Student: How does an antibody grip a patch of greasy side chains ringed by both positive and negative charges? That is the problem on large ribosomal subunit protein uL14m from Schizosaccharomyces pombe.

The target reads: MIGLKGILKVIDNSGATLAECIRVVRAGKFASLGDEVVVVVKKARSGSSVTAANKVKRGDIHHAIIVRTKSPVRRPDGRYVRFDDNACVLVNKECEPLGTRILSVVANELRTKHHTKIASLAPRTI

The starting Fv reads: VH: QVQLVQSGAEVKKPGASVKVSCKASGYVDDDLIIHWVRQAPGQGLEWMGYILVDDDATKYNEKFKGKATMTSDTSASTAYMELSSLRSDDTAVYYCARDNPDHFYSLGYWGQGTTVTVSS VL: DIVMTQSPSTLSASVGDRVTITCKASQSVYYTAAWYQQKPGKAPKLLISDGYNSVSGVPSRFSGSGSGTEFTLTISSLQPDDFATYFCQQWYNNRTTFGQGTKLEIK

The two are predicted to dock like this:
């Protein structure tokens, strides 16, 4: 689960690499897989390595979708899944990805939470 | 409910500096995004920038880089804006404002404003 | 940077009138405009937030619309309390920009 000040790895090609949660959009203090948060970009790639269309800079505020968490998540078949890190993808207010690619795995829960665009841009879901 | 309380009016001479404070009070579960907005006499609203109070992240309007410096004190839930090398055309009301709780695109809560007067 | 241009600069109207204030962005933008009311000596008050007309405590006669480059604030039936200055505001590329304002006066 991700709360205020939680650190997230950004796994898209938006230009950000690290983000910090500054707001949980849902009621309650914590976000899980497929939930929306507001983040501030803590680390971004240099401008020379990022295309003009995907320039996200340190200090920028964006929406993000949680795509991996260290916290266990129960699946309908009774299994639990958890990841080795906490990761997100930057999105606009309509939950559309800012980048064009997702560079590593995302949780399959994104499909059931109606984030099929994000899931389709990932190399695989687990 | 969040309330923003600003420091009192200031009268300064040209060349001086001024530091305006903006204290957030009430229940605050989120990182505070505090914007600063200027309004010269008889003029419209002019965005100066924002600061995240719980973070050192800032964004400045280019017009005010070098004139304004935004800082914060996380333990006091207070944002500050310092104006340097004051000129008579820096005379204005300076507002702080917090983003809307539902999204960060609009300014849902405003301080009462701080009048800064720069006169010889 | 984006420039927000409001029209008209001044609008004279009577109680009960329907009025429309327009704000035009210099570039197409994704977000809808926010709208503020300001009375003399007071801080601005948010009326319309992005995509929603129902900011708590704002009368239903205030509505916002538009997308892309053109945004409108409509007051369906003016009340005496509505004579004030109105500002549009846009978020673009992590920056906030205000229109120059529209003063709504009693005819």
């Amino acid at each position: 689960m991700i709360g205020l000040k939680g650190i997230l790895k950004v796994i898209d090609n938006s230009g950000a690499t690290l983000a910090e949660c500054i707001r949980v959009v849902r009621a309650g203090k914590f976000a899980s897989l497929g939930d929306e948060v507001v983040v501030v970009v803590k680390k971004a790639r240099s401008g020379s390595s990022v295309t003009a269309a995907n320039k996200v800079k340190r200090g920028d505020i964006h929406h993000a979708i949680i795509v991996r968490t260290k916290s266990p998540v129960r699946r309908p078949d009774g299994r639990y899944v958890r990841f080795d890190d906490n990761a997100c993808v930057l999105v606009n207010k309509e939950c559309e990805p800012l980048g064009t690619r997702i560079l590593s795995v995302v949780a399959n829960e994104l499909r059931t939470k109606h984030h099929t665009k994000i899931a389709s841009l990932a190399p695989r879901t687990i | 409910q969040v309330q923003l309380v600003q420091s009192g009016a200031e009268v300064k001479k040209p060349g001086a500096s001024v530091k305006v404070s903006c204290k957030a009070s009430g229940y605050v579960d989120d990182d505070l995004i505090i914007h600063w907005v200027r309004q010269a006499p008889g003029q419209g609203l002019e965005w100066m920038g924002y600061i995240l109070v719980d973070d050192d992240a800032t964004k400045y309007n280019e017009k005010f880089k070098g004139k304004a410096t935004m800082t914060s004190d996380t333990s006091a839930s207070t944002a500050y804006m310092e104006l340097s090398s004051l000129r008579s055309d820096d005379t204005a009301v300076y507002y702080c404002a917090r983003d809307n709780p539902d999204h960060f695109y609009s300014l849902g809560y405003w301080g009462q404003g701080t009048t800064v007067t720069v006169s010889s | 940077d984006i420039v927000m241009t409001q029209s008209p600069s001044t609008l004279s109207a009577s109680v009960g009138d329907r009025v429309t204030i327009t704000c035009k962005a210099s570039q197409s933008v994704y977000y809808t405009a926010a709208w503020y009311q300001q009375k003399p000596g007071k801080a601005p008050k948010l009326l319309i937030s992005d995509g929603y007309n129902s900011v708590s405590g704002v009368p239903s006669r205030f509505s916002g619309s538009g997308s892309g480059t053109e945004f409108t604030l409509t007051i369906s039936s003016l009340q005496p309390d509505d004579f004030a200055t109105y500002f549009c505001q846009q978020w673009y590329n992590n920056r906030t920009t205000f229109g120059q304002g529209t003063k709504l006066e009693i005819k």

Tutor: It has to cover the nonpolar surface while accommodating each nearby charge. Every structure and outcome here reflects a computed view of the interface, with nothing measured at the bench. Binder residues carry VH or VL, all others belong to the target, and numbering is sequential along each chain. Each candidate is made from, and compared with, the best design so far, called the reference.

Student: Would VH D30T, D99A and Y105E count as affinity-maturing?

Tutor: No, predicted affinity stays flat. Both aspartates give up salt bridges to target Arg23, and the tyrosine's packing on His63 and Lys93 goes. New bridges from VH Asp31 to Lys5 and VH Asp56 to Arg58 may compensate. The start remains the reference.

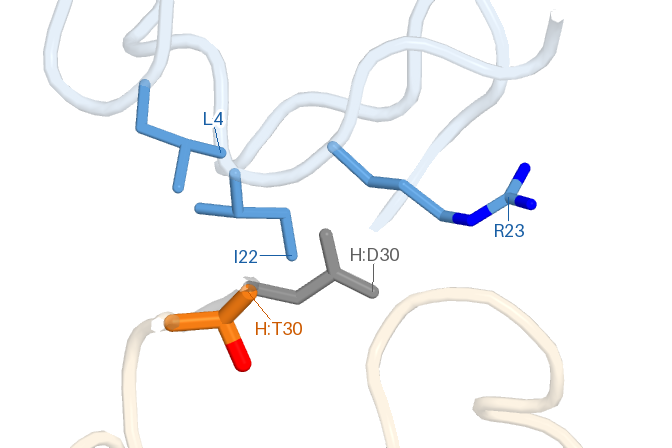
VH D30T with target Leu4, Ile22 and Arg23, showing the old side chain in gray, the new in orange and the target in blue. Dashes in these pictures mark polar contacts in a single prediction; the discussion ignores those that don't recur across predictions.

Student: Might VH D30T, L52I and F104E bind more poorly?

Tutor: Yes, far poorer binding is expected. In the reference, VH Leu52 and VH Phe104 together cover target Ile22, Val38, Val40 and Ile61. Disturbing both could be costly, but the candidate has no reliable placement to confirm that.

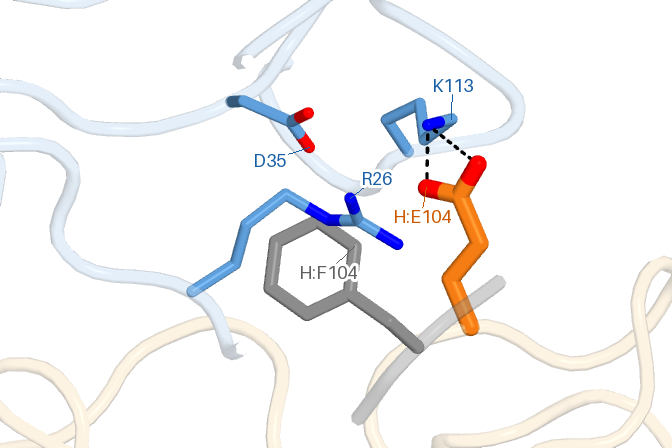
VH F104E with target Arg26, Asp35 and Lys113, the old binder overlaid on the new pose.

Student: How do VH D31M, R98Y and Y105T affect the thermodynamic favourability of binding?

Tutor: It drops sharply in the prediction. VH Asp31 and VH Arg98 sit near like charges, target Glu20 and Arg23, so replacing them looks helpful, though the VH Tyr105 ring goes too. The resulting pose is too uncertain to explain the drop.

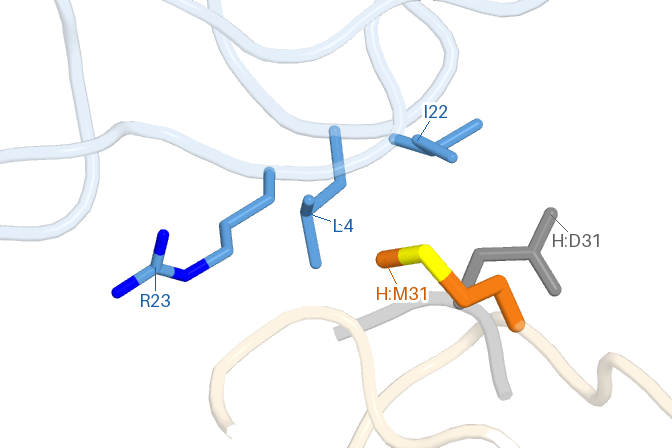
VH D31M with target Leu4, Ile22 and Arg23.

Student: Would VH D99A and H103D with VL Y30S mature affinity?

Tutor: No, computed affinity holds level. VL Ser30 trades the tyrosine's packing for a backbone hydrogen bond with target Lys93. The pose shifts, and Arg23 loses its salt bridges as VH Asp30 moves to Leu4 and Lys5.

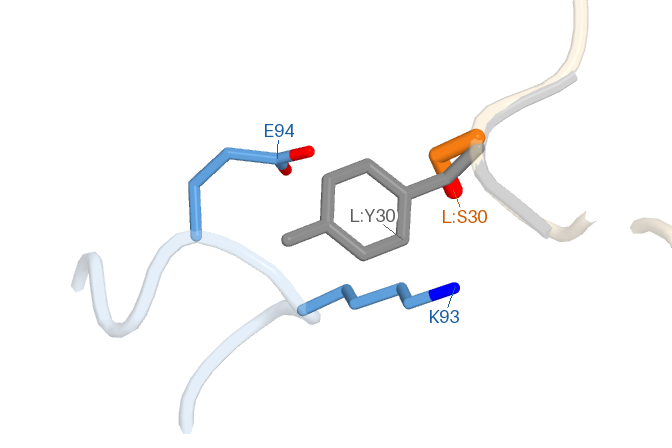
VL Y30S with target Lys93 and Glu94, the old binder overlaid on the new pose.

Student: Should VH D31L and D56F with VL N94L weaken binding?

Tutor: Yes, much weaker binding is predicted, with no dependable pose. Nonpolar side chains cannot reproduce the VH Asp56 salt bridge to target Lys42 or the VL Asn94 hydrogen bond to the Ile61 backbone, which may contribute.

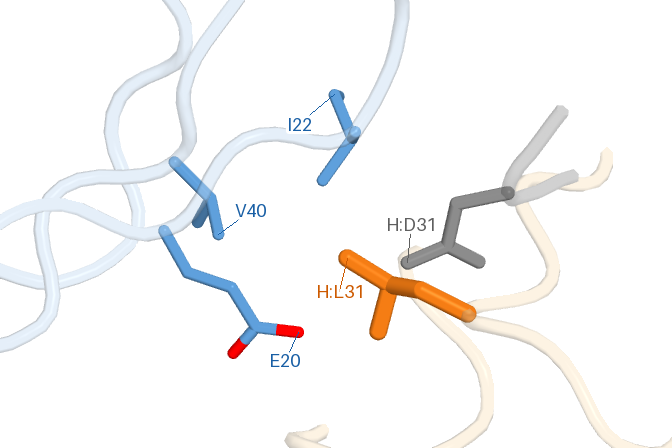
VH D31L with target Glu20, Ile22 and Val40.

Student: What happens to favourability with VH D30Q, Y50N and H103W?

Tutor: Its predicted fall is large. In the reference, VH Tyr50 rests on target Ile61 and hydrogen-bonds to the Gly59 backbone. Asparagine is probably too short to do both, but with an unsettled pose no single replacement can be blamed.

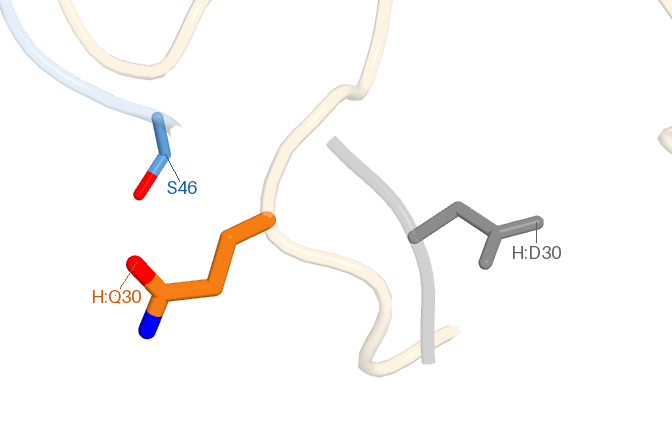
VH D30Q with target Ser46, the old binder overlaid on the new pose.

Student: Are VH D29K and Y105K with VL N94I affinity-maturing?

Tutor: No, they severely erode predicted affinity. Lysine replaces a ring beside target Lys93, inviting repulsion, and isoleucine lacks the hydrogen-bonding amide of VL Asn94. Both explanations are inferences from the reference, since the new pose is unreliable.

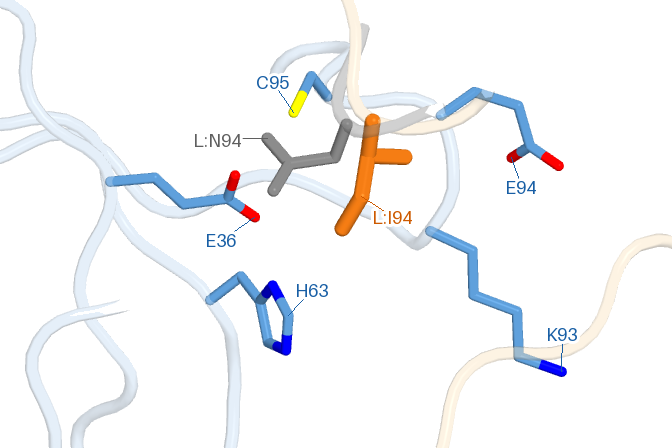
VL N94I with target His63, Lys93 and Glu94, the old binder overlaid on the new pose.

Student: Might VH D29W, D30Y and R98D bind less well?

Tutor: Yes, binding is expected to be far worse. VH Asp30 surrenders the charge that pairs with target Arg23, and adjacent bulky rings may crowd CDR-H1. No trustworthy pose emerges to check this.

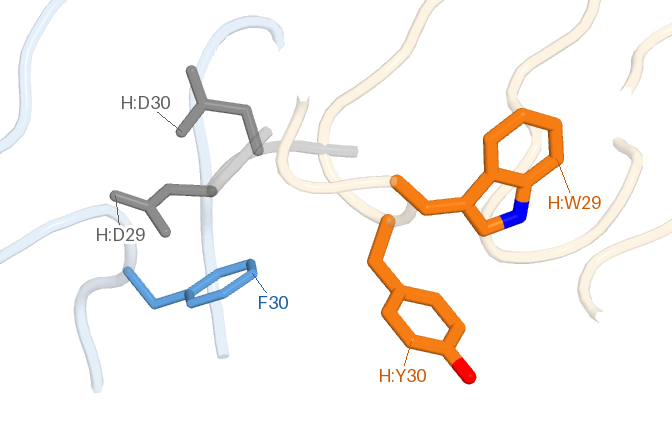
VH D30Y and D29W with target Phe30, the old binder overlaid on the new pose.

Student: How does favourability respond to VH D31T, D54N and P101V?

Tutor: It is predicted to rise, and this candidate becomes the reference. VH Thr31 still leans on target Ile22 but no longer holds a negative charge near Glu20. The other positions only graze Lys5 and Arg23, before and after. Relieved repulsion is plausible, though no replacement is isolated.

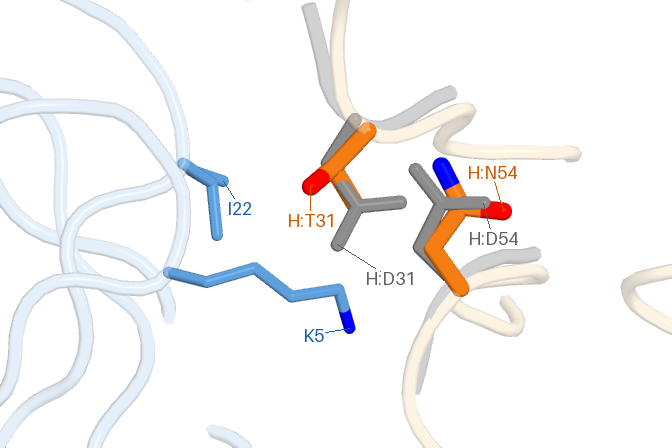
VH D31T and D54N with target Lys5 and Ile22.

Student: Would VH L52F and T58Y with VL N93I mature affinity?

Tutor: No, modelled affinity erodes. VH Phe52 meets target Ile22, Val40 and Ile61 just as leucine does, and VL Ile93 reaches target Asn54. However, VH Ile33 leaves Ile61 and VH Phe104 leaves His63, so the added bulk may disturb neighbouring packing.

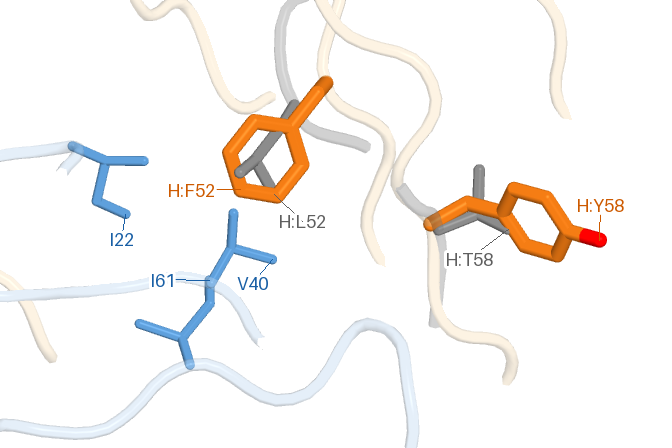
VH L52F and T58Y with target Ile22, Val40 and Ile61.

Student: Is poorer binding expected from VH T31S and D99A with VL Y31S?

Tutor: Yes, that is the prediction. VH Ser31 gains a hydrogen bond to the target's Ile22 backbone, but the VH Asp99 bridge to Arg23 disappears, and VL Ser31 scarcely reaches Lys93, which the tyrosine covers. VH D99A also appears in neutral candidates, so its cost may depend on context.

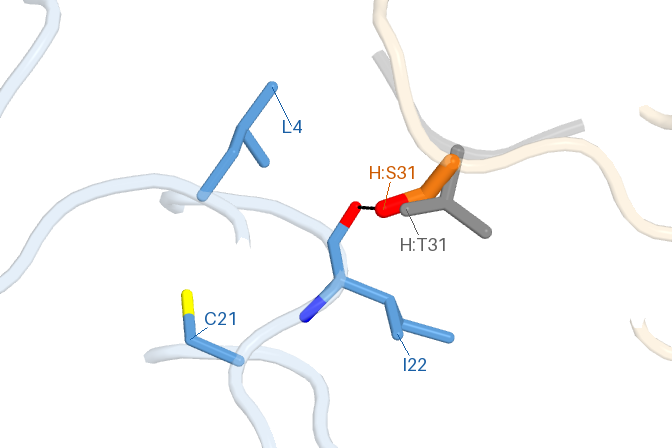
VH T31S with target Leu4, Cys21 and Ile22.

Student: How is favourability affected by VH D30T and F104E with VL Y31K?

Tutor: It is essentially unaffected in the prediction. VH Glu104 loses the ring's contact with target Val38 but keeps Ile61, hydrogen-bonds to His63 and pairs with Lys93, which VL Asp50 no longer bridges. VL Lys31 pairs with Glu94, while VH Thr30 swaps Arg23 for the Ile22 backbone. So VH D30T and F104E, both in an earlier large loss, are tolerated in this setting.

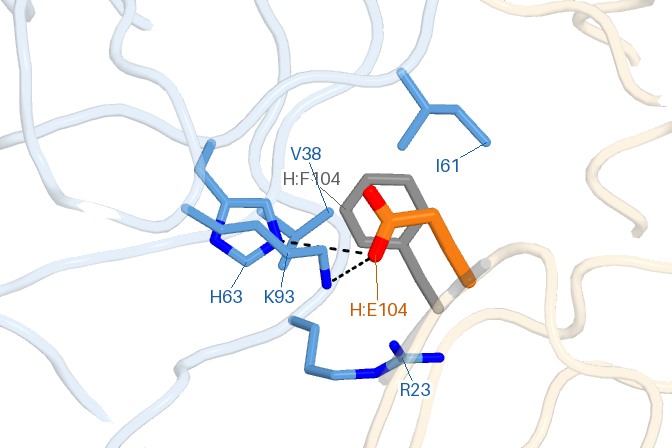
VH F104E with target Val38, Ile61, His63 and Lys93.

Student: Do VH A57T, T58Q and V101Y qualify as affinity-maturing?

Tutor: Yes, predicted affinity matures, making this the reference. Where alanine only brushes target Val40 and Gly59, VH Thr57 sits against them and hydrogen-bonds to Lys42. VH Tyr101 adds a backbone hydrogen bond with Arg23, while VH Gln58 makes no lasting contact. Filling out the patch's edge may help.

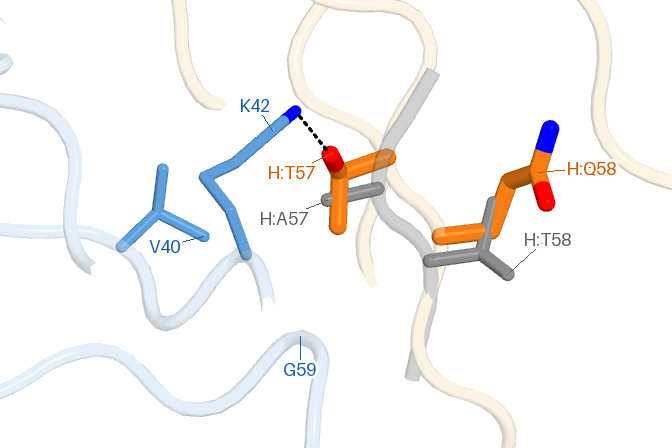
VH A57T and T58Q with target Val40, Lys42 and Gly59.

Student: Might VH D99A with VL Y30S and N94S bind more poorly?

Tutor: No, similar binding is expected, and the reference stands. VL Ser94 preserves the hydrogen bond to the target's Ile61 backbone, though not the one to His62. Arg23 loses VH Asp99 but gains VH Asp29, and VL Ser30 bonds to Lys93 in place of Glu96.

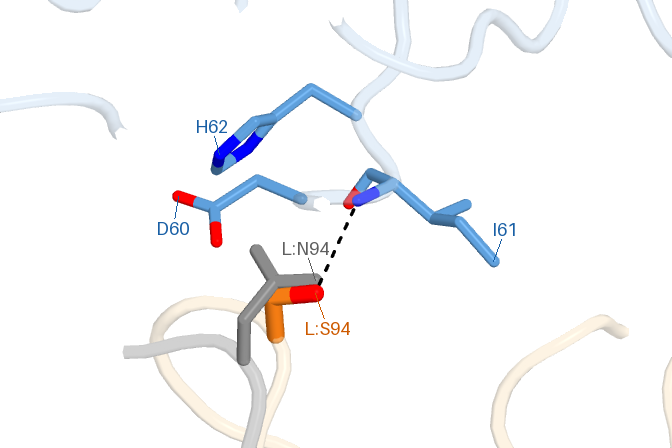
VL N94S with target Asp60, Ile61 and His62.

Student: What do VH D55F, T57V and Y101V do to favourability?

Tutor: Computed favourability goes up, and all three enter the reference. VH Asp55 pairs with target Lys42 but lies near Glu20; phenylalanine instead lies against Lys5, Glu20 and Ile22. VH Val57 retains Val40 and Gly59. Wider packing and less repulsion may outweigh the lost polar bonds to Lys42 and Arg23.

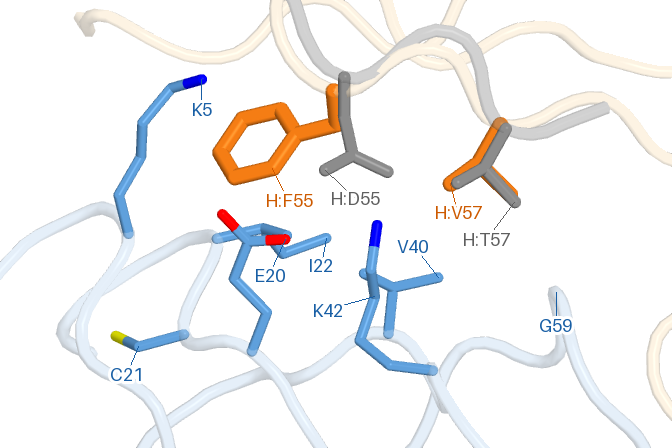
VH D55F and T57V with target Lys5, Glu20, Ile22, Val40, Lys42 and Gly59.

Student: Would VH N54Y and R98D with VL N93E mature affinity?

Tutor: No, predicted affinity is about the same. VH Tyr54 keeps the backbone hydrogen bond with target Lys5, which seems not to need asparagine. A like charge near Arg23 goes, but neither new acid finds a steady partner.

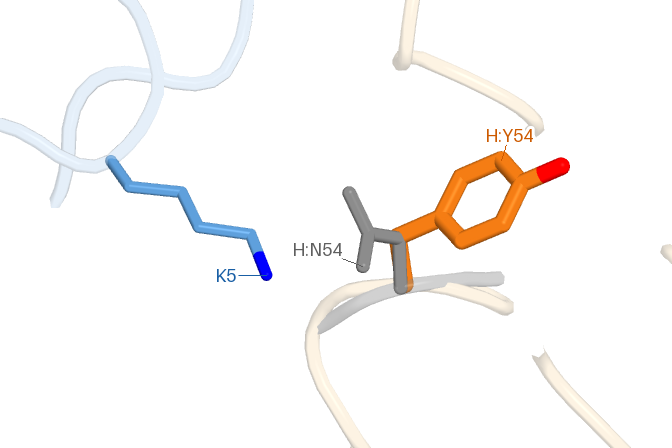
VH N54Y with target Lys5.

Student: Might VH Q58T with VL T32V and N93R weaken binding?

Tutor: No, comparable binding is expected. These positions are peripheral: VH Thr58 and VL Val32 have no stable contact, and VL Arg93 merely skims target Asn54 and Lys55.

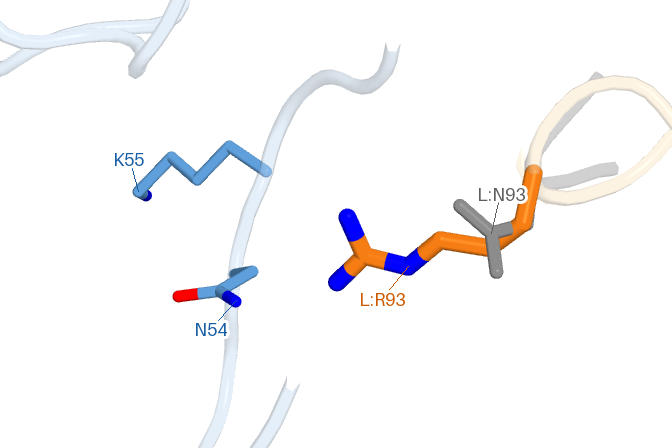
VL N93R with target Asn54 and Lys55.

Student: Which design comes out best overall?

Tutor: The reference carrying VH D31T, D54N, D55F, A57V, T58Q and P101V, which has a confidently modelled interface and is predicted to bind far better than the start.

Its sequence is: VH: QVQLVQSGAEVKKPGASVKVSCKASGYVDDTLIIHWVRQAPGQGLEWMGYILVNFDVQKYNEKFKGKATMTSDTSASTAYMELSSLRSDDTAVYYCARDNVDHFYSLGYWGQGTTVTVSS VL: DIVMTQSPSTLSASVGDRVTITCKASQSVYYTAAWYQQKPGKAPKLLISDGYNSVSGVPSRFSGSGSGTEFTLTISSLQPDDFATYFCQQWYNNRTTFGQGTKLEIK

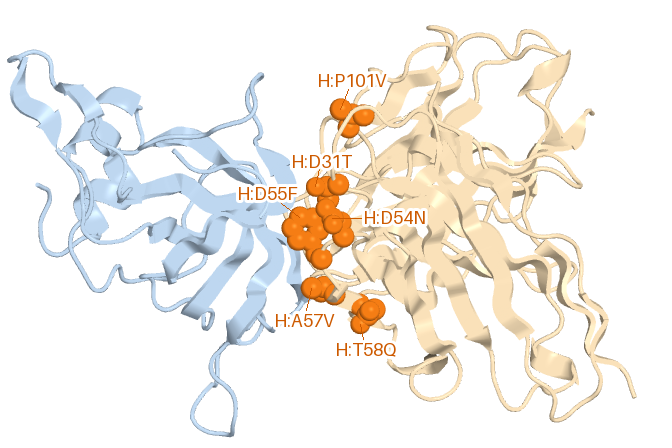
The whole final complex, with the target pale blue, the binder pale orange and side chains that differ from the start as orange spheres.

Student: What does this target want from a binder?

Tutor: The predictions favour nonpolar cover over target Ile22, Val40 and Ile61, supplied by VH Ile33, Tyr50, Leu52, Phe55 and Val57. Near target Glu20, they favour uncharged residues, specifically threonine at VH 31 and phenylalanine at VH 55. VH Phe104, VH Tyr105 and VL Tyr31 extend the cover toward His63 and Lys93, although compensating polar contacts can sometimes stand in.

Around the rim, the favoured design pairs VH Asp29 and VH Asp99 with Arg23, VH Lys59 with Asp60, and VL Asp50 with Lys93. VL 94 suits a small hydrogen-bonding residue, asparagine or serine, facing the Ile61 backbone.

The predictions argue against swapping VH Leu52, shortening VH Tyr50, loading CDR-H1 with large hydrophobic residues or making VL 94 nonpolar. Because the replacements come in groups, each of these preferences remains an inference.